# Side-chain replacements in a nanobody against a bacterial DUF721 protein

The site on this bacterial DUF721 domain-containing protein posed a problem of mixed chemistry. Its helices carried both nonpolar side chains, which are favorable to bury, and charged ones, which are costly to take out of water without a partner.

Target sequence: MRRSKTQKIEELVKIVLKEQGLDVKLKELELIKAWEVVIGKNVANATTNLYVKNRKLYVQLRSSIIRNELMLIKTGLIRALNKEVDEQVIDDIVVR

Starting nanobody: DVQLVESGGGLVQPGGSLRLSCAASGFLLDVYIMGWFRQAPGKEREFIGAINELLGRTYYADSEQGRFTISRDNSKNTLYLQMNSLRPEDTAVYYCAKHVLLLGPVYGPSDYDYWGQGTLVTVSS

In silico complex, binder last:
């Protein structure tokens, strides 16, 4: 009984999120949460800033060795992050 | 869902060859580090080799002495282990495994989060 009302509310929330453009922001947050899953604790612990803007993931790291390794695997990392959230959220990673 | 299914095991004579397959689904095989391990009765899982396609690197245990080759077919999302000059000591259950990370150490089984069920290789006269 309550579950059919819950299902309709969920459908309305999805519609409102799309109309407000918030569905994109939610997927960006999912991708940011996927960072540690994809790259692991050691790289995540070296990450000092992480955000999405204009379909680019900006990553700031305190280790130049880790930064250089990420630049080598950039294309594969983009594919892995997008696959983790099952949507093409980013098309580039900017490593600082 | 991540799945790994090994096949191609069987009975082979000493000096023979065998090609194992590992069909992967639910993830991008060419992005993650992929490994081959084996486990003989009463022993711990032993590292055989690994491939990191993103870095273009293949790793092999010294004990294999160049007898084994890892390859893959990305169109089939399948990993292969070609084993040559097989010896009775190669008798084991062979496993493919997906690493938790795109980068990292390749030798330890604890760094792999998904495993196939294994395929038995028996080398005997």
């Amino acid at each position: 009984m309550r579950r059919s009302k819950t299902q309709k509310i969920e459908e309305l929330v999805k519609i409102v999120l799309k109309e407000q453009g918030l569905d994109v922001k939610l997927k960006e947050l999912e991708l940011i949460k996927a960072w540690e899953v994809v790259i692991g604790k050691n790289v995540a612990n070296a990450t000092t800033n992480l955000y999405v803007k204009n379909r680019k993931l900006y990553v700031q790291l305190r280790s130049s060795i880790i930064r250089n390794e990420l630049m080598l695997i950039k294309t594969g990392l983009i594919r892995a992050l997008n696959k983790e959230v099952d949507e093409q959220v980013i098309d580039d990673i900017v490593v600082r | 869902d991540v799945q790994l299914v090994e096949s191609g095991g069987g009975l082979v004579q000493p000096g023979g060859s065998l090609r194992l397959s590992c069909a992967a689904s639910g993830f991008l095989l060419d992005v993650y580090i992929m490994g081959w391990f084996r486990q003989a009765p009463g022993k711990e899982r032993e590292f055989i080799g690994a491939i990191n396609e993103l870095l273009g690197r293949t790793y092999y245990a010294d004990s294999e002495q160049g007898r084994f080759t890892i390859s893959r077919d990305n169109s089939k999302n399948t990993l292969y282990l070609q084993m040559n000059s097989l010896r009775p000591e190669d008798t084991a259950v062979y496993y493919c495994a997906k690493h938790v990370l795109l980068l990292g150490p390749v030798y330890g089984p604890s760094d792999y989060d998904y495993w196939g069920q294994g395929t038995l290789v028996t080398v005997s006269s």

Numbering is sequential along each chain, with no antibody scheme. All structures and outcomes here were computed, and none was checked by experiment. Each round made replacements in the binding loops (CDRs) of the current lead, the best binder so far, beginning with the starting nanobody.

Round 1. Compared with the current lead, the variant carrying V31->M in CDR1 and V100->Y in CDR3 ranked lower for predicted binding. Neither design could be placed reliably on the target, so contacts offered no explanation.

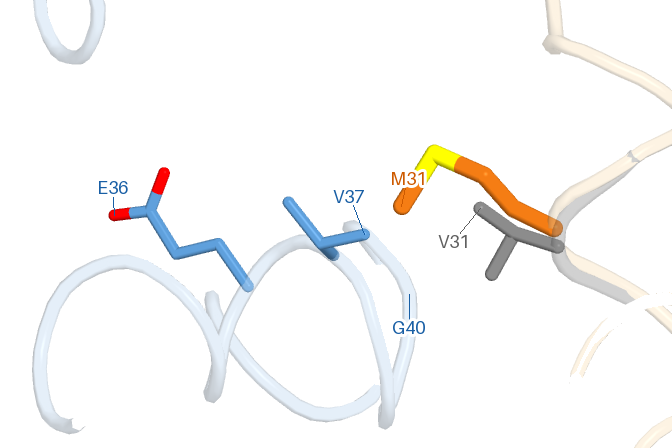
V31->M near target E36, V37 and G40, with the old binder laid onto the new pose (old side chain gray, new orange, target residues blue). In every panel, a dashed line is a polar contact in that particular model; the description keeps to bonds found in a majority of the models.

Round 2. With F27->I and L28->A in CDR1, L54->Y in CDR2 and L102->P in CDR3, binding was predicted to deteriorate. The pose remained uncertain, leaving the cause unclear, and the starting nanobody stayed the current lead.

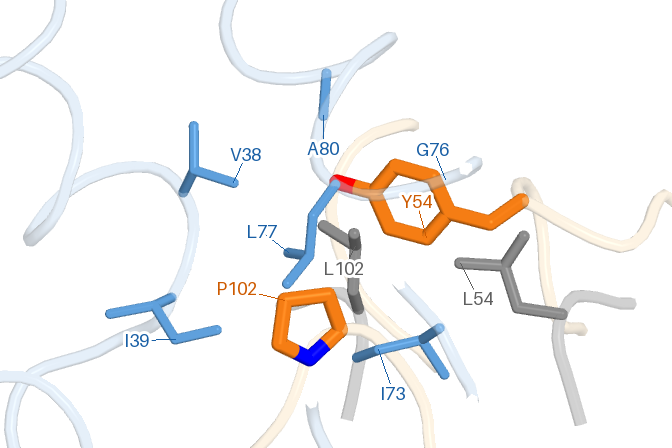
L102->P and L54->Y with target V38, I39, I73, G76, L77 and A80.

Round 3. L101->G in CDR3 sent predicted binding sharply up, and this variant became the current lead. A well-defined pose emerged, in which G101 only grazed target V38, I39 and G40, while neighboring L102 made a backbone-to-backbone hydrogen bond with target V38. Glycine has no side chain and permits unusual backbone angles, so it may have let the loop settle against the target.

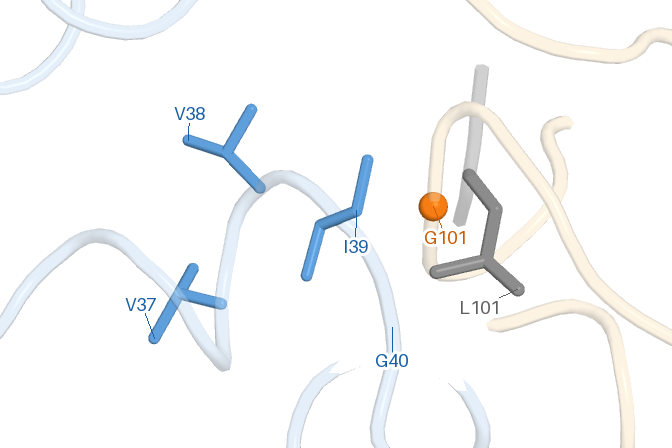
L101->G with target V37, V38, I39 and G40.

Round 4. Y32->W in CDR1 with V100->K in CDR3 was roughly binding-neutral in the predictions and was not kept. Y32 had brushed target V38 and A80, whereas the larger W32 rested against V38. K100, like the valine, met the target only lightly. Binder L103 gained a backbone hydrogen bond to target I39, but the added contacts brought no clear advantage.

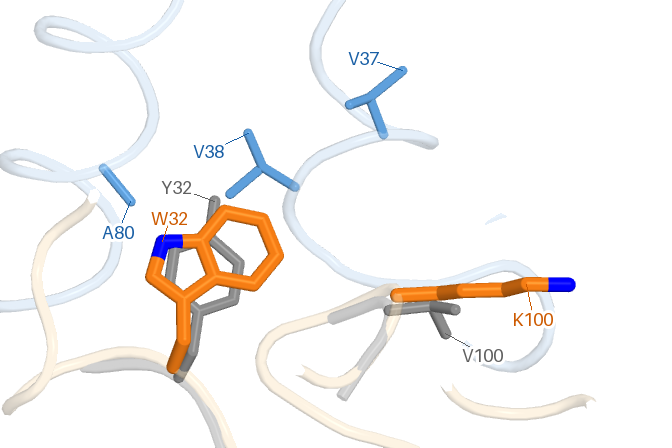
Y32->W and V100->K with target V37, V38 and A80.

Round 5. Against the current lead, the variant with Y32->F, R57->T, G101->E and L102->P ranked far lower for predicted binding and had no reliable pose. In CDR2, R57 had formed a salt bridge with target E69, while L102 had nestled among target V38, I73, L77 and A80. Proline restricts the backbone and cannot donate a hydrogen bond, and glutamate restored bulk at 101, so several causes were plausible.

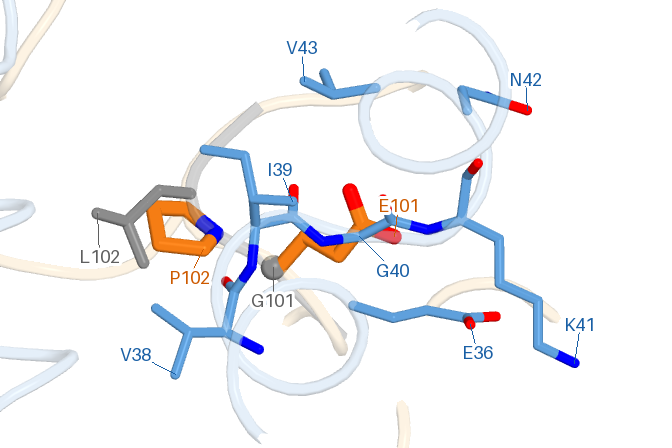
L102->P and G101->E, laid onto the earlier design's pose, near target V38, I39, G40 and N42.

Round 6. For the variant with L55->W in CDR2 and P105->Y in CDR3, binding was expected to deteriorate greatly. L55 had lain against target E69, L72 and I73, and P105 against target N42. The variant's pose was uncertain, perhaps because one or both aromatic rings lacked room.

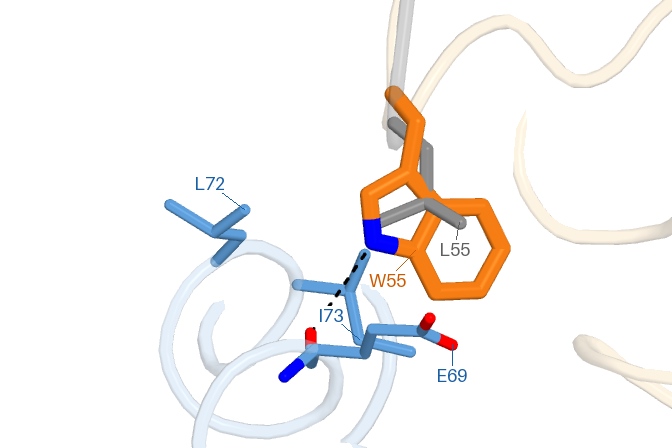
L55->W with target E69, L72 and I73.

Round 7. L28->T, V31->T, R57->K and, in CDR3, P109->A brought modelled binding down. L28 had packed against target R79, A80 and K83, but T28 held no steady contact. Position 31 traded packing on target G76 for a light touch on A80, and position 109 stayed off the interface. The salt bridges from binder D30 and R57 to target R79 and E69, respectively, disappeared. Any of these losses could have contributed.

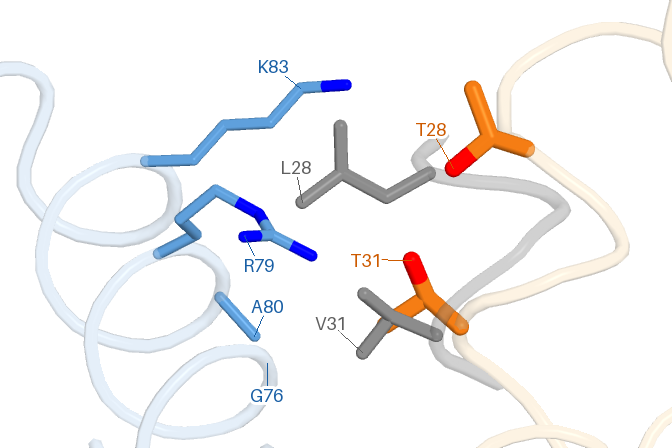
L28->T and V31->T with target G76, R79, A80 and K83.

Round 8. L28->H with L54->V was a large predicted loss for binding, and left no dependable pose. L54 had covered target I73 and G76. Shorter valine might not have reached that surface, and polar histidine might have replaced the packing of L28 poorly, but the effects could not be separated.

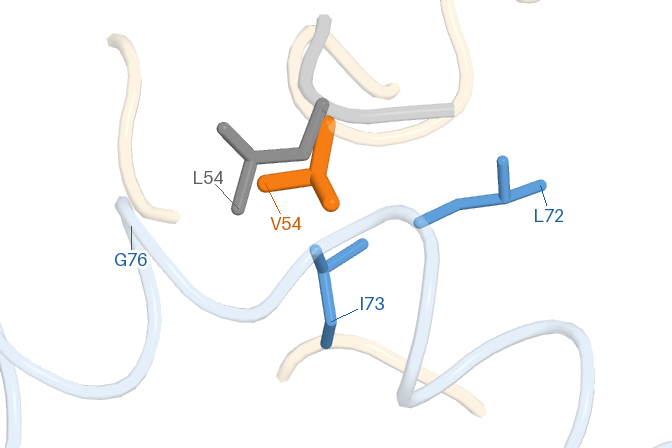
L54->V, laid onto the earlier design's pose, near target L72, I73 and G76.

Round 9. Benchmarked against the current lead, the variant with D30->L in CDR1 and L103->M, G104->H and P105->T in CDR3 ranked far lower for computed binding. It could not be placed with confidence. Leucine removed the charge that had paired with target R79. L103 had fitted among target I39, V43, E69, L70 and I73, with G104 and P105 beside target N42, so the fit of CDR3 may also have suffered.

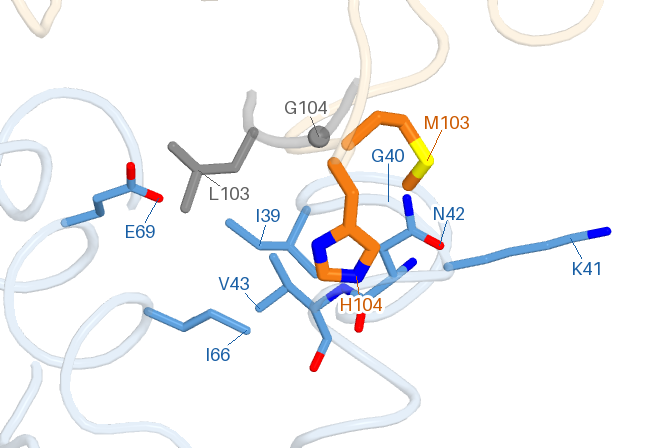
L103->M and G104->H, laid onto the earlier design's pose, near target I39, N42, V43 and E69.

Round 10. With L28->D, L55->H, L103->W and G104->S, binding was predicted to weaken severely, and no trustworthy pose remained. Three leucines that had packed against the target became charged, polar and bulky, respectively. Disrupted nonpolar packing was a likely cause, though no single replacement could be blamed.

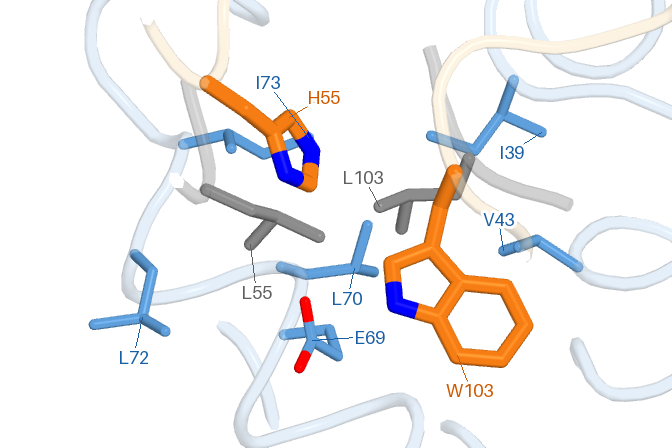
L103->W and L55->H with target I39, V43, E69, L70, L72 and I73.

Round 11. L55->V alone took predicted binding far below that of the current lead. Leucine had reached target E69, L72 and I73, whereas valine kept only L72. In CDR3, L102 lost its hydrogen bond to target V38 and its packing on A80, and L103 lost its packing on target I39. Leucine's extra reach apparently helped seat the neighboring loop as well.

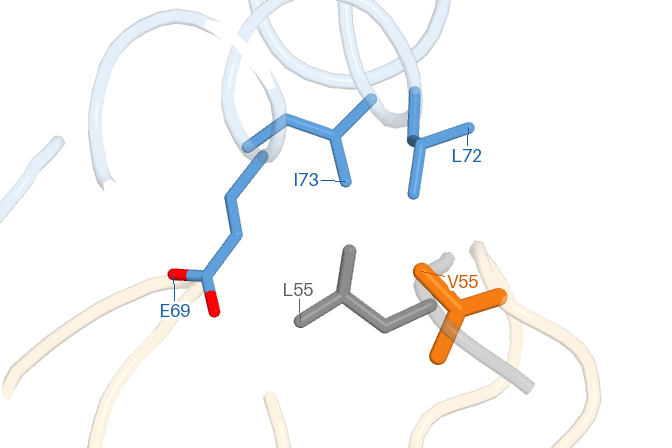
L55->V with target E69, L72 and I73.

Round 12. R57->K was about neutral for modelled binding and was not carried forward. The salt bridge to target E69 faded to a glancing contact, suggesting that close pairing was dispensable, at least while a positive charge remained nearby.

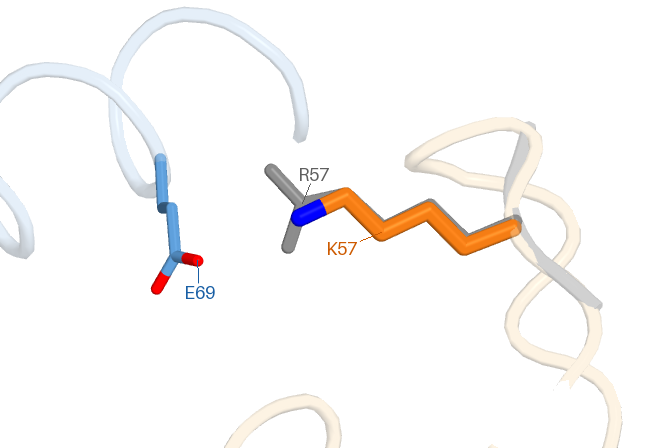
R57->K with target E69.

Round 13. Set against the current lead, the Y32->W variant ranked about equally for predicted binding and was not kept. Light contact with target V38 and A80 again became firmer packing on V38, so this spot seemed to accept either ring.

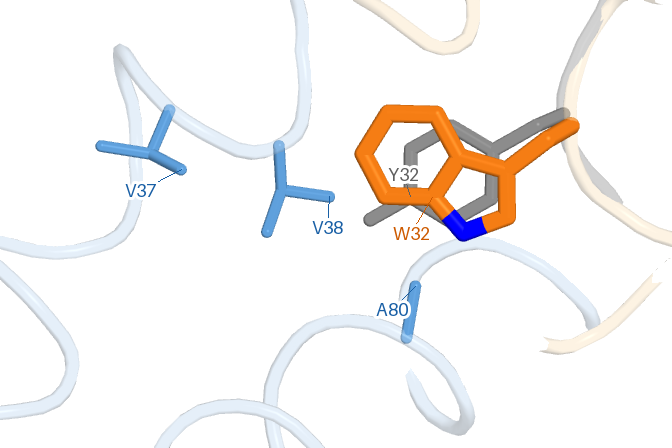
Y32->W with target V37, V38 and A80.

Round 14. For the variant with L29->F in CDR1, R57->K in CDR2, and H99->A and V100->K in CDR3, binding was predicted to improve, making it the current lead. Positions 29 and 99 had no lasting target contact before or after, position 100 still skimmed target V37 and V38, and K57 kept the bridge to target E69. Binder Y32 gained packing on target A80, while binder L54 lost it on target G76. These contacts did not clearly explain the gain, which may have come through loop shape.

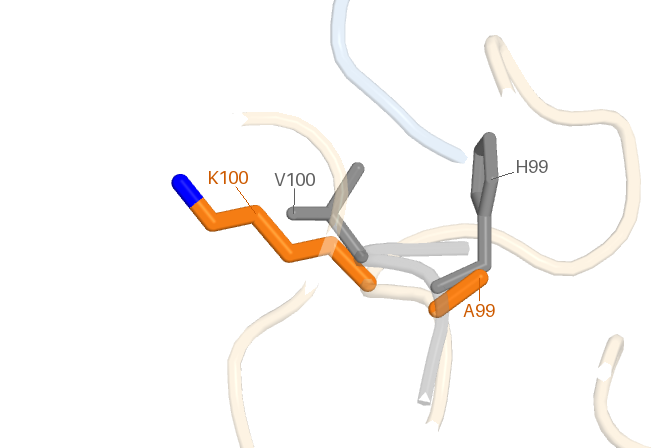
V100->K and H99->A, with no target residue close enough to be drawn.

Round 15. L28->W, L102->M, G104->S and P105->L drove expected binding steeply down and left the pose unresolved. Both leucines had been well packed, while G104 had lightly touched target I39 and G40, and P105 target N42. Altered packing or a changed CDR3 backbone could have been responsible.

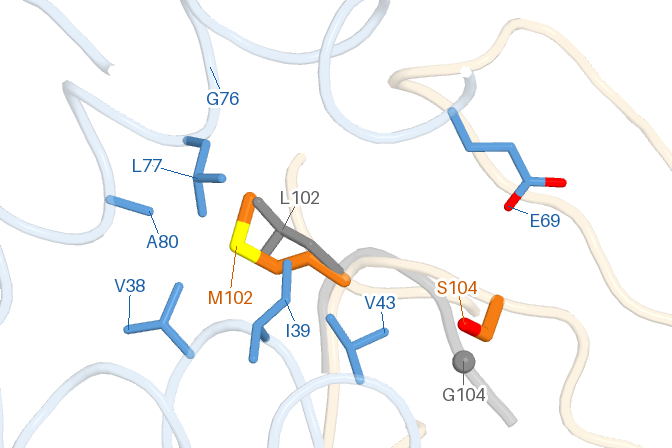
L102->M and G104->S with target V38, I39, V43, L77 and A80.

Round 16. Y32->W with K57->R was a predicted gain for binding, and both entered the current lead. Position 32 shifted its packing from target A80 to V38, and arginine maintained the bridge to target E69. Binder L54 regained target G76, while binder L28 and L102 stopped packing on target A80. Exchanging these residues singly had been neutral earlier, so the benefit may have depended on their combination or on the other round 14 replacements.

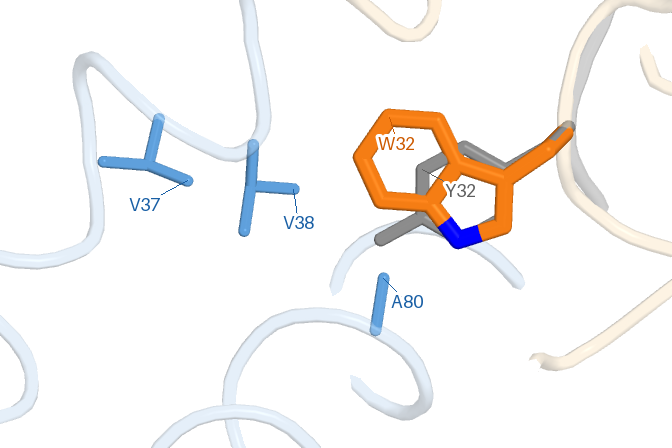
Y32->W with target V37, V38 and A80.

Round 17. Relative to the current lead, the L28->T variant ranked far lower for predicted binding. Leucine had pressed against target R79 and K83, which threonine scarcely reached. Arginine and lysine carry their charges on long hydrocarbon stems, and a short polar side chain probably covered those poorly.

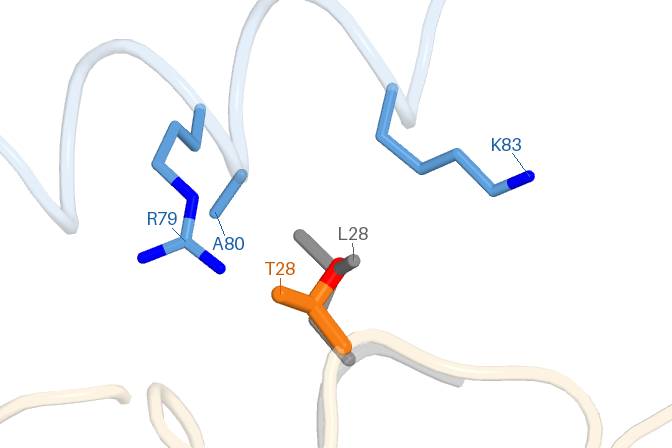
L28->T with target R79, A80 and K83.

Round 18. With L28->T and R57->K, binding was expected to deteriorate sharply. K57 retained the bridge to target E69, but T28 again only grazed target R79 and K83, and binder L103 lost its packing on target L70. Round 17 suggested that the threonine was enough to explain a large drop.

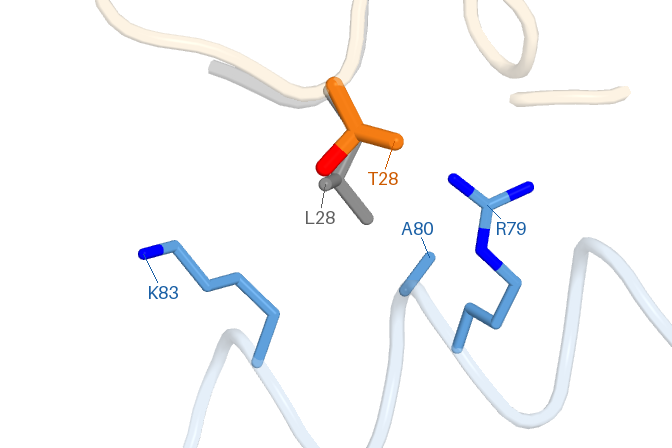
L28->T beside target R79, A80 and K83.

The best design overall came from round 16 and ranked far above the start for predicted binding. It carried L29->F, Y32->W, H99->A, V100->K and L101->G.

Final sequence: DVQLVESGGGLVQPGGSLRLSCAASGFLFDVWIMGWFRQAPGKEREFIGAINELLGRTYYADSEQGRFTISRDNSKNTLYLQMNSLRPEDTAVYYCAKAKGLLGPVYGPSDYDYWGQGTLVTVSS

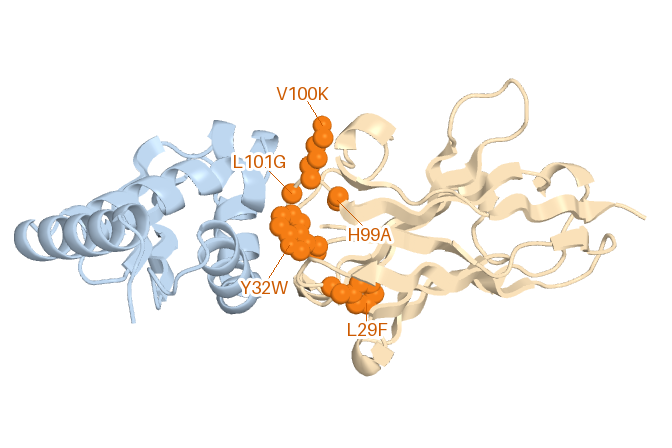
The final complex, with the target pale blue, the binder pale orange and side chains that differ from the start as orange spheres.

Against this target, the predictions favored an interface built on binder leucines. L102 covered target V38, I73 and L77 and hydrogen-bonded to the V38 backbone, while L103 sat among target I39, V43, E69, L70 and I73. L54 and L55 together spanned target L72, I73 and G76, and L28 lay against target R79 and K83. The evidence was most direct for L28 and L55, which were each replaced alone.

Around that core, the favored design had glycine at 101, an acidic D30 facing target R79, a small nonpolar V31 on target G76, an aromatic ring at 32 on target V38, and a positive charge at 57 near target E69. The predictions argued against leucine at 101 and against shortening L28 or L55. Less directly, since those replacements came in groups, they also argued against disturbing L54 or the CDR3 stretch from L102 to P105.